Side-chain edits in a nanobody designed against a bacterial winged helix protein

The target, a bacterial winged helix DNA-binding domain-containing protein, had the sequence MIIPDDIDPVIHERVRLLIIATLALVPEMSFNELKSTLSLTDGNLSGHSRKLEDAGYIEIEKSFQGRRPHTVLRLTKKGRLAYQRHLEMLRTIVERAEEMQE

The starting nanobody, or binder, had the sequence QVQLVETGGGLVQAGGSLRLSCAASGNIENLDSLGWYRQAPGKQRELVAAIIFRDLNVYADSVQGRFTISRDNAKNAVYLQMNSLTPEDTAVYFCNAKSFNLGGGFELYNYWGQGTQVTVSS

Backbone model:
Amino acid sequence: MIIPDDIDPVIHERVRLLIIATLALVPEMSFNELKSTLSLTDGNLSGHSRKLEDAGYIEIEKSFQGRRPHTVLRLTKKGRLAYQRHLEMLRTIVERAEEMQE
Amino acid sequence: QVQLVETGGGLVQAGGSLRLSCAASGNIENLDSLGWYRQAPGKQRELVAAIIFRDLNVYADSVQGRFTISRDNAKNAVYLQMNSLTPEDTAVYFCNAKSFNLGGGFELYNYWGQGTQVTVSS
Repeated sequence: MIIPDDIDPVIHERVRLLIIATLALVPEMSFNELKSTLSLTDGNLSGHSRKLEDAGYIEIEKSFQGRRPHTVLRLTKKGRLAYQRHLEMLRTIVERAEEMQE
Repeated sequence: QVQLVETGGGLVQAGGSLRLSCAASGNIENLDSLGWYRQAPGKQRELVAAIIFRDLNVYADSVQGRFTISRDNAKNAVYLQMNSLTPEDTAVYFCNAKSFNLGGGFELYNYWGQGTQVTVSS
């Protein structure tokens, strides 16, 4: 049985889920590398990253390498736990769907 | 308790190709990610490629278009096809598998192979 009110709406969005899943693979990733890796535009990545940051799921660190802006994104402990819960929810949904087909 | 063993490393000239294999001794079907990382001398370990959500491939920018990750669930194996190699690809390559379970956090189910050396000569 699916319980829709248990689904995290911040994480469930397709692009944000990909951002979190990718950040879970590494300690950190630069904005430009993440954009290239996921084939996103600047605006698309920036907007989704802001929503993840507002939820406390990622940290965004802005700095300079020489005179060039440099932005690094990291999955927080809160974000990692929220992602983990989201994956367990999806696994449960898939398992129930498979049981109904049998 | 997944054990991972990499093979296929070696010495290759720039422009050449190598295929890395990772054999798993445990069931990898239910793991959340399978991937390859690399570490060059004096550098931090970095992501090369990963498979998430069963069949979604993610690549580091530096290898996009040149490397291909794949899996074979019947053989319990993960592969990395590396084409158009350059000396900057020289590193130890590690196979990795992750599971994100509630019981112990991320690190509890983070399995690493021992690595295989890839050396690209100019």

Residues are numbered sequentially along each chain, with no antibody scheme. The site was mostly helical, taking in the target's stretch from L17 to V26, its S36 to L38, and a face running from K77 to R91. In the starting design, target L25 was surrounded by binder L47, A50, I52 and K98, and its backbone formed a hydrogen bond with binder Y37. F53 in CDR2 covered target L17 and A21, while F100 in CDR3 lay against target A24, Y83, Q84 and L87. Binder D32 formed a salt bridge with target R91, and binder D61 and the N101 backbone made hydrogen bonds to target S36 and Q84, respectively.

All structures and binding effects described here were computed, and none was measured. Each mutant was made from and compared with the parent, the best design up to that point.

The first mutant, F100→Y + L102→K + F106→G, was predicted to be helpful and became the parent. Of these CDR3 residues, Y100 kept the phenylalanine's contacts with target Y83, Q84 and L87 but exchanged A24 for R80. L102 had rested against target E88, which K102 only grazed despite its complementary charge. F106 had made no lasting contact, and G106 lay at the edge of target L81 and Q84. Removing exposed hydrophobic bulk may have helped, but no single edit could be credited.

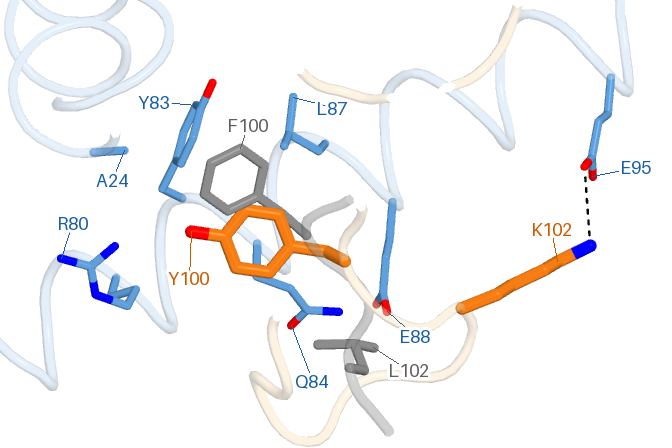
F100→Y and L102→K near target A24, R80, Y83, Q84, L87 and E88, with old side chains in gray, new ones in orange and target residues in blue. These views use one predicted model apiece and draw its polar contacts as dashes; some don't hold up in repeat predictions, and the text doesn't count them.

G104→R was predicted to be harmless but brought no gain, so the parent stayed. Like the glycine, the arginine only brushed target Q84. This part of CDR3 apparently had room for a long, charged side chain without offering it a partner.

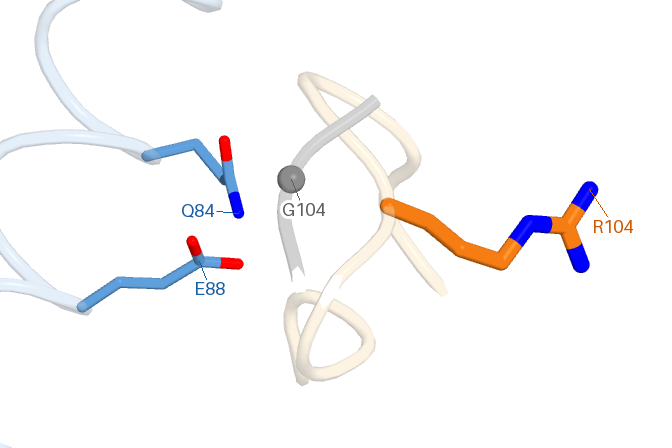
G104→R near target Q84 and E88.

For I52→P + K98→E + G103→L, the predicted effect was severely harmful, and the binder could no longer be placed reliably. In the parent, binder I52 and K98 had both pressed against target L25, while G103 skimmed target E88. Proline could have distorted the CDR2 backbone, and glutamate would put a negative charge beside a leucine while shortening the hydrocarbon stem that lysine offered. Either might have contributed, as might the added bulk at 103.

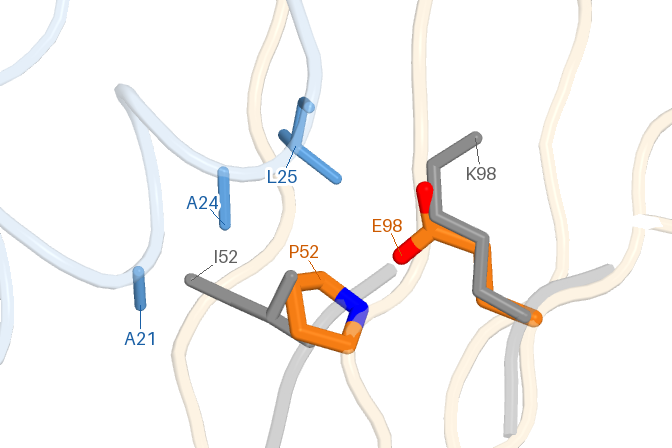
K98→E and I52→P near target A21, A24 and L25, with the mutant superimposed on the parent's pose.

F53→Q was also predicted to be very harmful, leaving no dependable model of the complex. The phenylalanine had covered target L17 and A21, whose side chains cannot form hydrogen bonds. A polar amide there would probably give up water without gaining a partner.

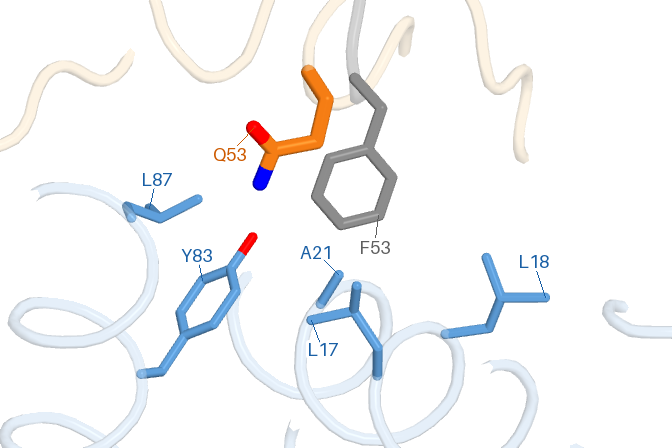
F53→Q near target L17, L18 and A21, with the mutant superimposed on the parent's pose.

S33→L + F53→Y + Y100→I proved strongly harmful in the prediction, and the binding mode became uncertain. S33, in CDR1, had only just reached target L25, leaving perhaps little room for leucine. The other edits added a hydroxyl to the ring covering target L17 and A21, and replaced the ring against target R80, Y83, Q84 and L87 with a short, branched group. Their separate effects could not be resolved.

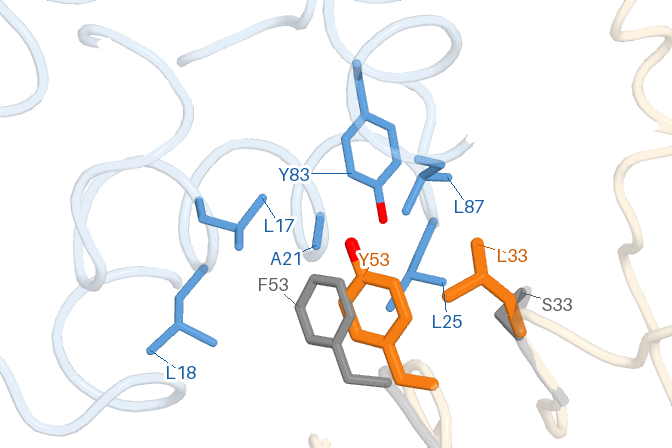
F53→Y and S33→L near target L17, A21 and L25, with the mutant superimposed on the parent's pose.

Y100→T was predicted to be harmful. Threonine gave up the tyrosine's contacts with target R80, Y83, Q84 and L87, instead touching E88 and forming a hydrogen bond with R91. The new bond evidently did not make up for the broad surface of the ring.

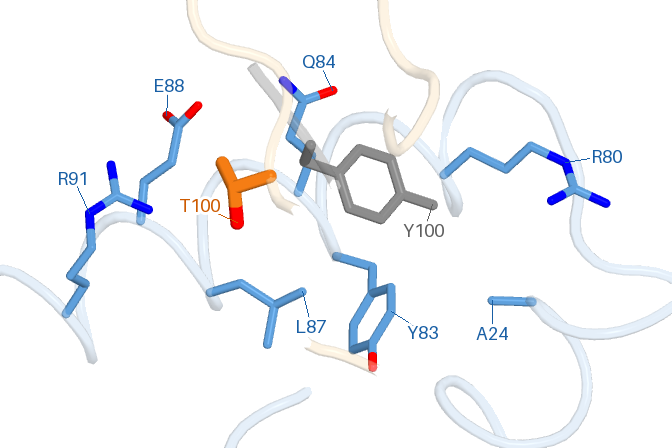
Y100→T near target R80, Y83, Q84, L87, E88 and R91.

The mutant N101→D + G104→R + G106→F came out as harmful in the prediction. D101 lost the backbone hydrogen bond that N101 had made to target Q84, and R104 found no stable partner. F106 spread across target L81, Q84, R85 and E88 and bonded to Q84 through its own backbone. Elsewhere, however, binder D61 lost its hydrogen bond to target S36, and Y100 drew away from target Y83. Since G104→R alone had been harmless, the other two edits were the likelier causes.

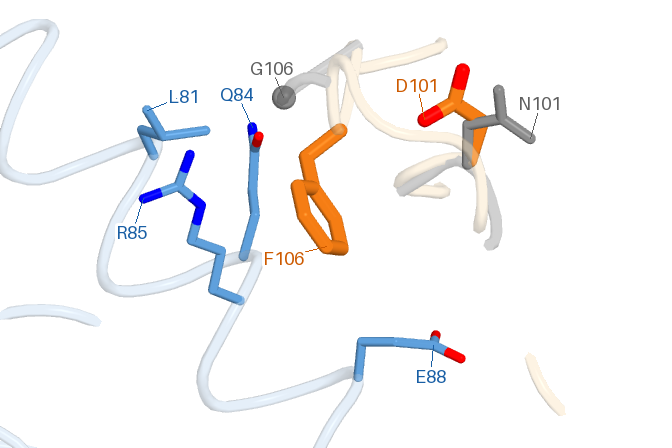
G106→F and N101→D near target L81, Q84, R85 and E88.

Y59→F + K98→S + G105→L was predicted to be highly harmful, and the binder shifted on the target. Serine at 98 scarcely reached target L25, against which the lysine had lain. Binder L47 and Y37 also lost their hold on L25, although F53 moved onto it, and the salt bridge from D32 to target R91 broke. Position 59 traded a faint contact with target T37 for one with E33, and position 105 remained marginal. Shortening K98 may have loosened the enclosure of L25, but that edit was not tested alone.

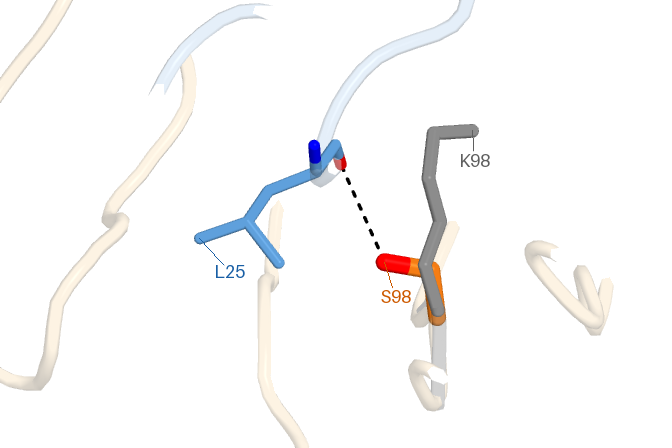
K98→S beside target L25, with the parent superimposed on the mutant's pose.

With F53→N, the prediction was again of serious harm, and no trustworthy arrangement of the two chains emerged. Asparagine is polar like glutamine and shorter still. Together, the two results suggested that target L17 and A21 needed a nonpolar cover.

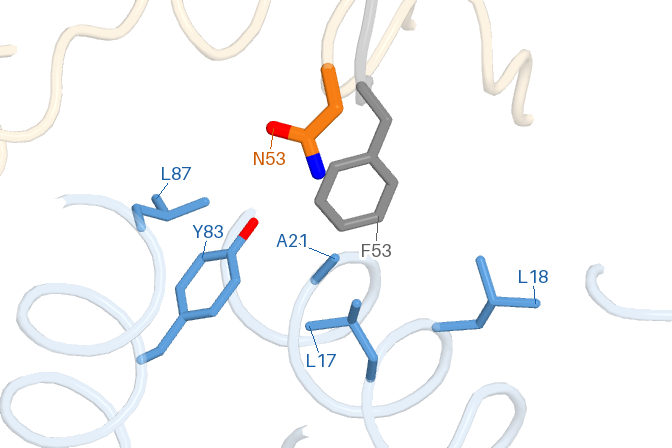
F53→N near target L17, L18 and A21, with the mutant superimposed on the parent's pose.

G106→F on its own was predicted to be harmful. The phenylalanine settled against target L81 and Q84, which glycine had hardly met, so the added contact did not explain the result. Glycine may have allowed a more favorable CDR3 conformation, and its introduction had plausibly contributed to the first mutant's gain.

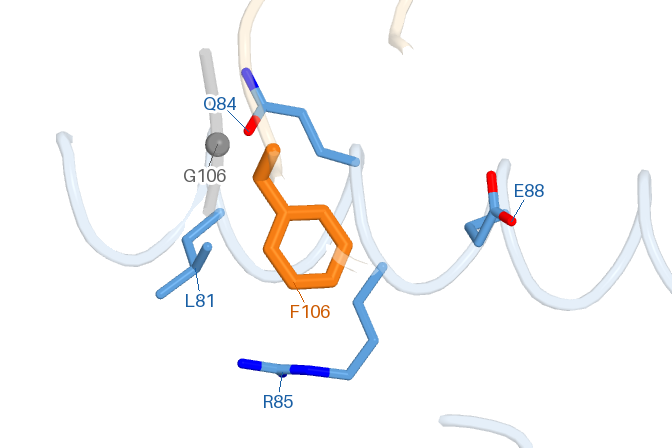
G106→F near target L81, Q84, R85 and E88.

Y100→M was predicted to be very harmful. Methionine kept contact with target Q84 but lost R80, Y83 and L87, and a new contact between binder I52 and target A21 did not compensate. A flexible hydrophobic chain seemed a poor substitute for a flat, rigid ring.

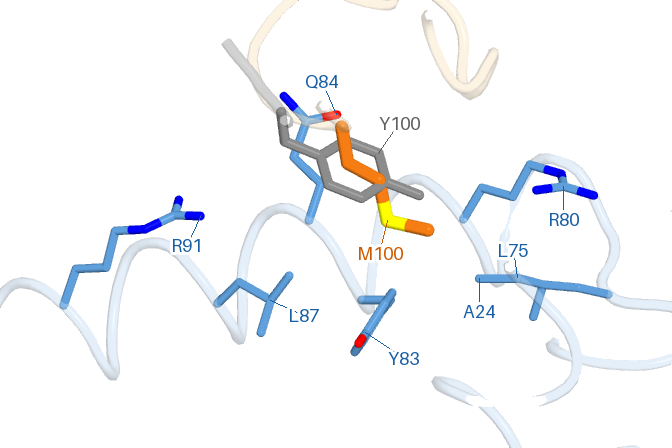
Y100→M near target R80, Y83, Q84 and L87.

F53→L was predicted to be helpful, and this mutant became the parent. Leucine covered target L17 and A21 as phenylalanine had, and the adjacent binder residue I52 now reached A21 too. The patch therefore seemed to need hydrophobicity but not aromaticity, and the smaller side chain may have let CDR2 sit closer. In this model, binder Y100 also formed a hydrogen bond with target R80, while the backbones of G103 and G104 bonded to target E88 and Q84, respectively.

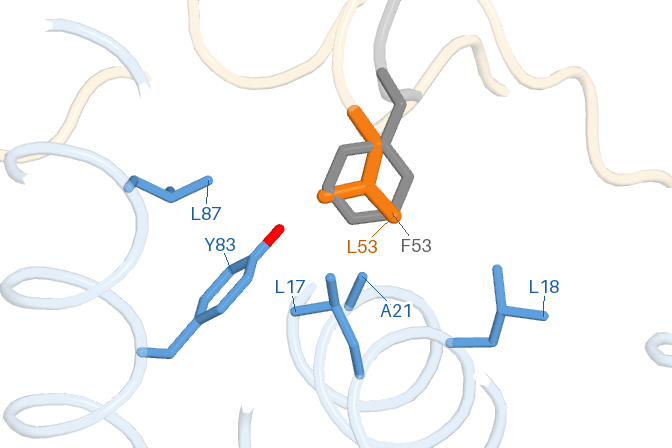
F53→L near target L17, L18 and A21.

Y100→L, by the prediction, was harmful. Leucine retained target Q84 and L87 but lost both the contact with Y83 and the hydrogen bond to R80. The bond from the binder's G103 backbone to target E88 also disappeared. Leucine was probably too short to span this surface as the ring had.

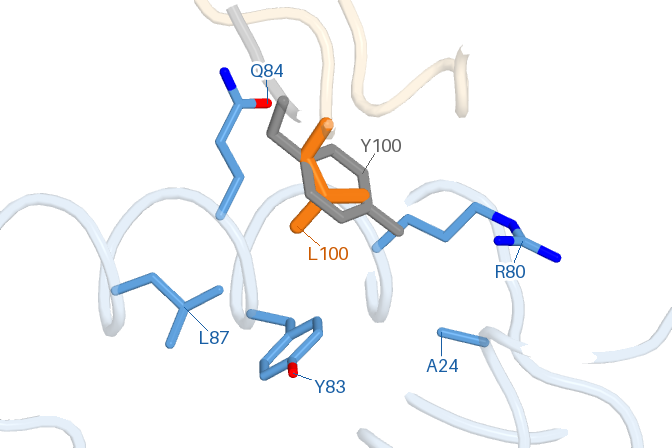
Y100→L near target R80, Y83, Q84 and L87.

Y59→F + Y100→F + G104→P had a severely harmful predicted effect, with no reliable docking of the binder. The first two edits removed hydroxyls, one from a residue at the fringe of target T37 and one from the ring bonded to target R80. Proline restricts the backbone and lacks an amide hydrogen, so it could have disrupted the CDR3 conformation in which G104 bonded to target Q84. This mutant alone could not distinguish among the three.

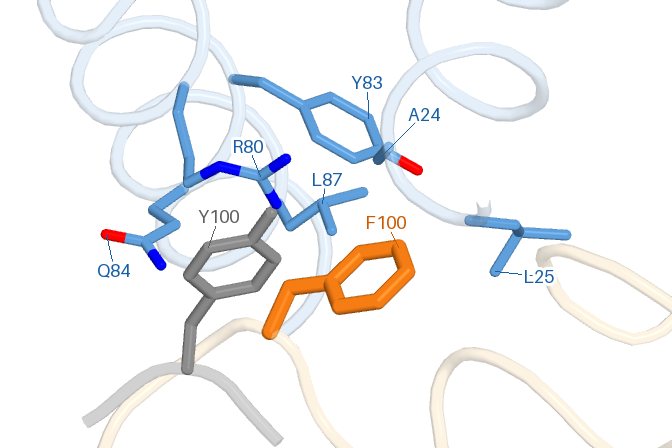
Y100→F near target R80, Y83, Q84 and L87.

S33→V + L53→Y + L108→D was predicted to be strongly harmful and gave no convincing complex. Binder S33 and L108 had been in slight contact with target L25 and R80, respectively, whereas L53 had covered target L17 and A21. Tyrosine's bulk and hydroxyl may have suited that nonpolar patch poorly. However, both mutants carrying Y53 also enlarged residue 33, so the cause remained open.

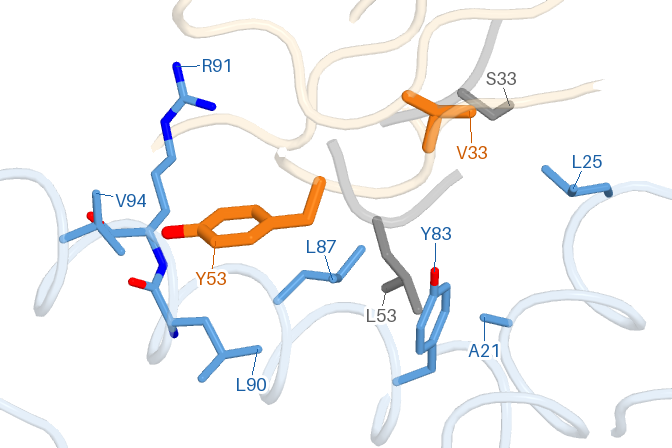
L53→Y and S33→V near target A21, L25, Y83 and L87.

The predicted effect of G104→S was neutral, and the parent was retained. Serine made no persistent contact, so the glycine's backbone hydrogen bond to target Q84 was lost at no evident cost. As with arginine earlier, the position seemed tolerant of a side chain.

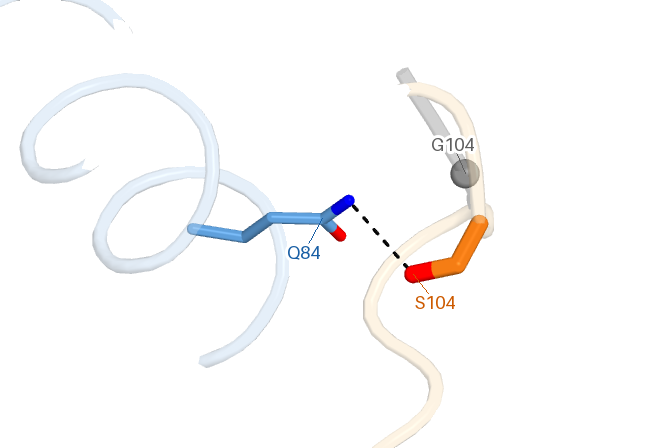
G104→S beside target Q84.

Y100→F alone was predicted to be helpful and was carried forward as the parent. Without the hydroxyl, the hydrogen bond to target R80 was gone, but the ring lay against R80 as well as Y83, Q84 and L87. Binder L108 gained contact with target A24, while binder L47 left target V26 and G103 lost its bond to target E88. The ring thus appeared to matter more than its hydroxyl. The result also pointed to Y59→F or G104→P as the trouble in the earlier combination.

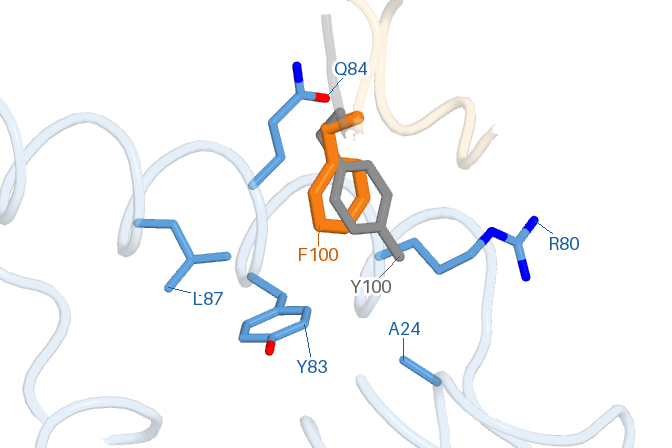
Y100→F near target A24, R80, Y83, Q84 and L87.

G105→Y was harmless in the prediction, though no improvement, and was not kept. Tyrosine remained as loosely associated with target K77, L81 and Q84 as glycine had been, suggesting that the ring lay mostly in solvent.

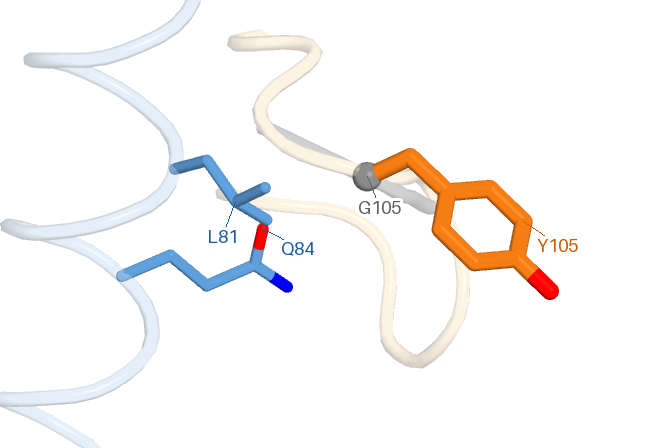
G105→Y near target L81 and Q84.

V58→D + Y59→F + E107→D was predicted to be very harmful, and the binder's position could not be established. V58, in CDR2, had lightly touched target T22, L25, T37 and L38, an uncharged setting likely to disfavor aspartate. Binder Y59 and E107 had been peripheral to target T37 and Q84. Every mutant containing Y59→F fared badly, but each carried other edits, so its role was unproven.

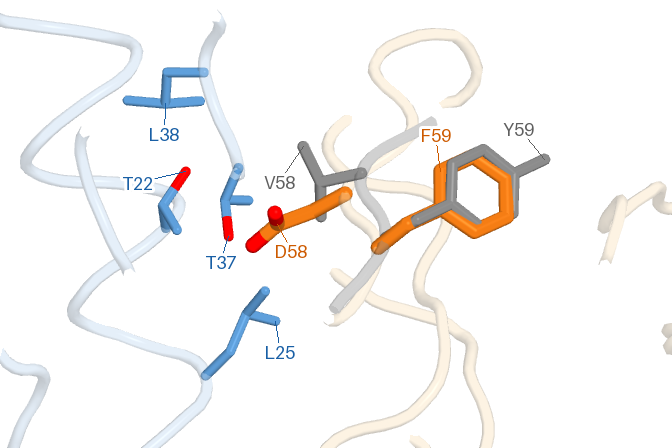
V58→D and Y59→F near target T22, L25, T37 and L38, with the mutant superimposed on the parent's pose.

The best design overall was the parent obtained with Y100→F, whose sequence was QVQLVETGGGLVQAGGSLRLSCAASGNIENLDSLGWYRQAPGKQRELVAAIILRDLNVYADSVQGRFTISRDNAKNAVYLQMNSLTPEDTAVYFCNAKSFNKGGGGELYNYWGQGTQVTVSS

With position 100 restored to phenylalanine, it differed from the start by F53→L + L102→K + F106→G. It was predicted to be far better than the starting design, and its interface was modelled with confidence.

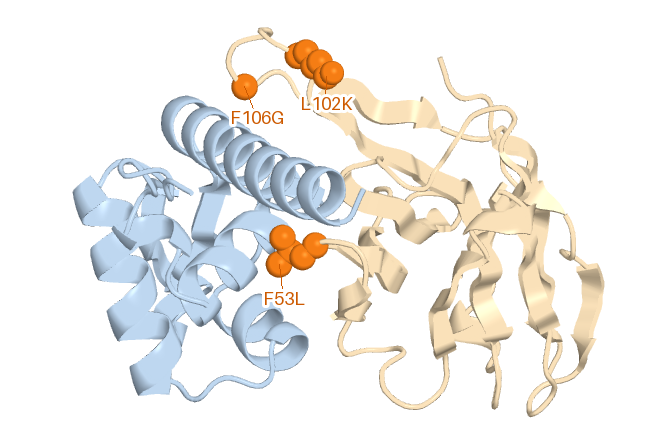
The final complex, with the target in pale blue, the binder in pale orange and the side chains that differ from the start as orange spheres.

The predictions favored a binder built around nonpolar contacts. Position 53 needed a hydrophobic side chain, preferably leucine, against target L17, A21 and Y83. Position 100 needed an aromatic ring, preferably phenylalanine, across target R80, Y83, Q84 and L87. Target L25 stayed enclosed by binder L47, A50, I52 and K98, with Y37 bonded to its backbone, although these residues were never edited singly. In CDR3, L108 met target A24, the backbones of N101 and G106 bonded to target Q84, and glycine was preferred to phenylalanine at 106. Positions 104 and 105 tolerated the single substitutions tried but gained nothing from them. The edits to avoid were polar amides at 53, nonaromatic side chains at 100 and a phenyl ring at 106, along with, less certainly, prolines in the contacting loops and acidic or shortened side chains around target L25.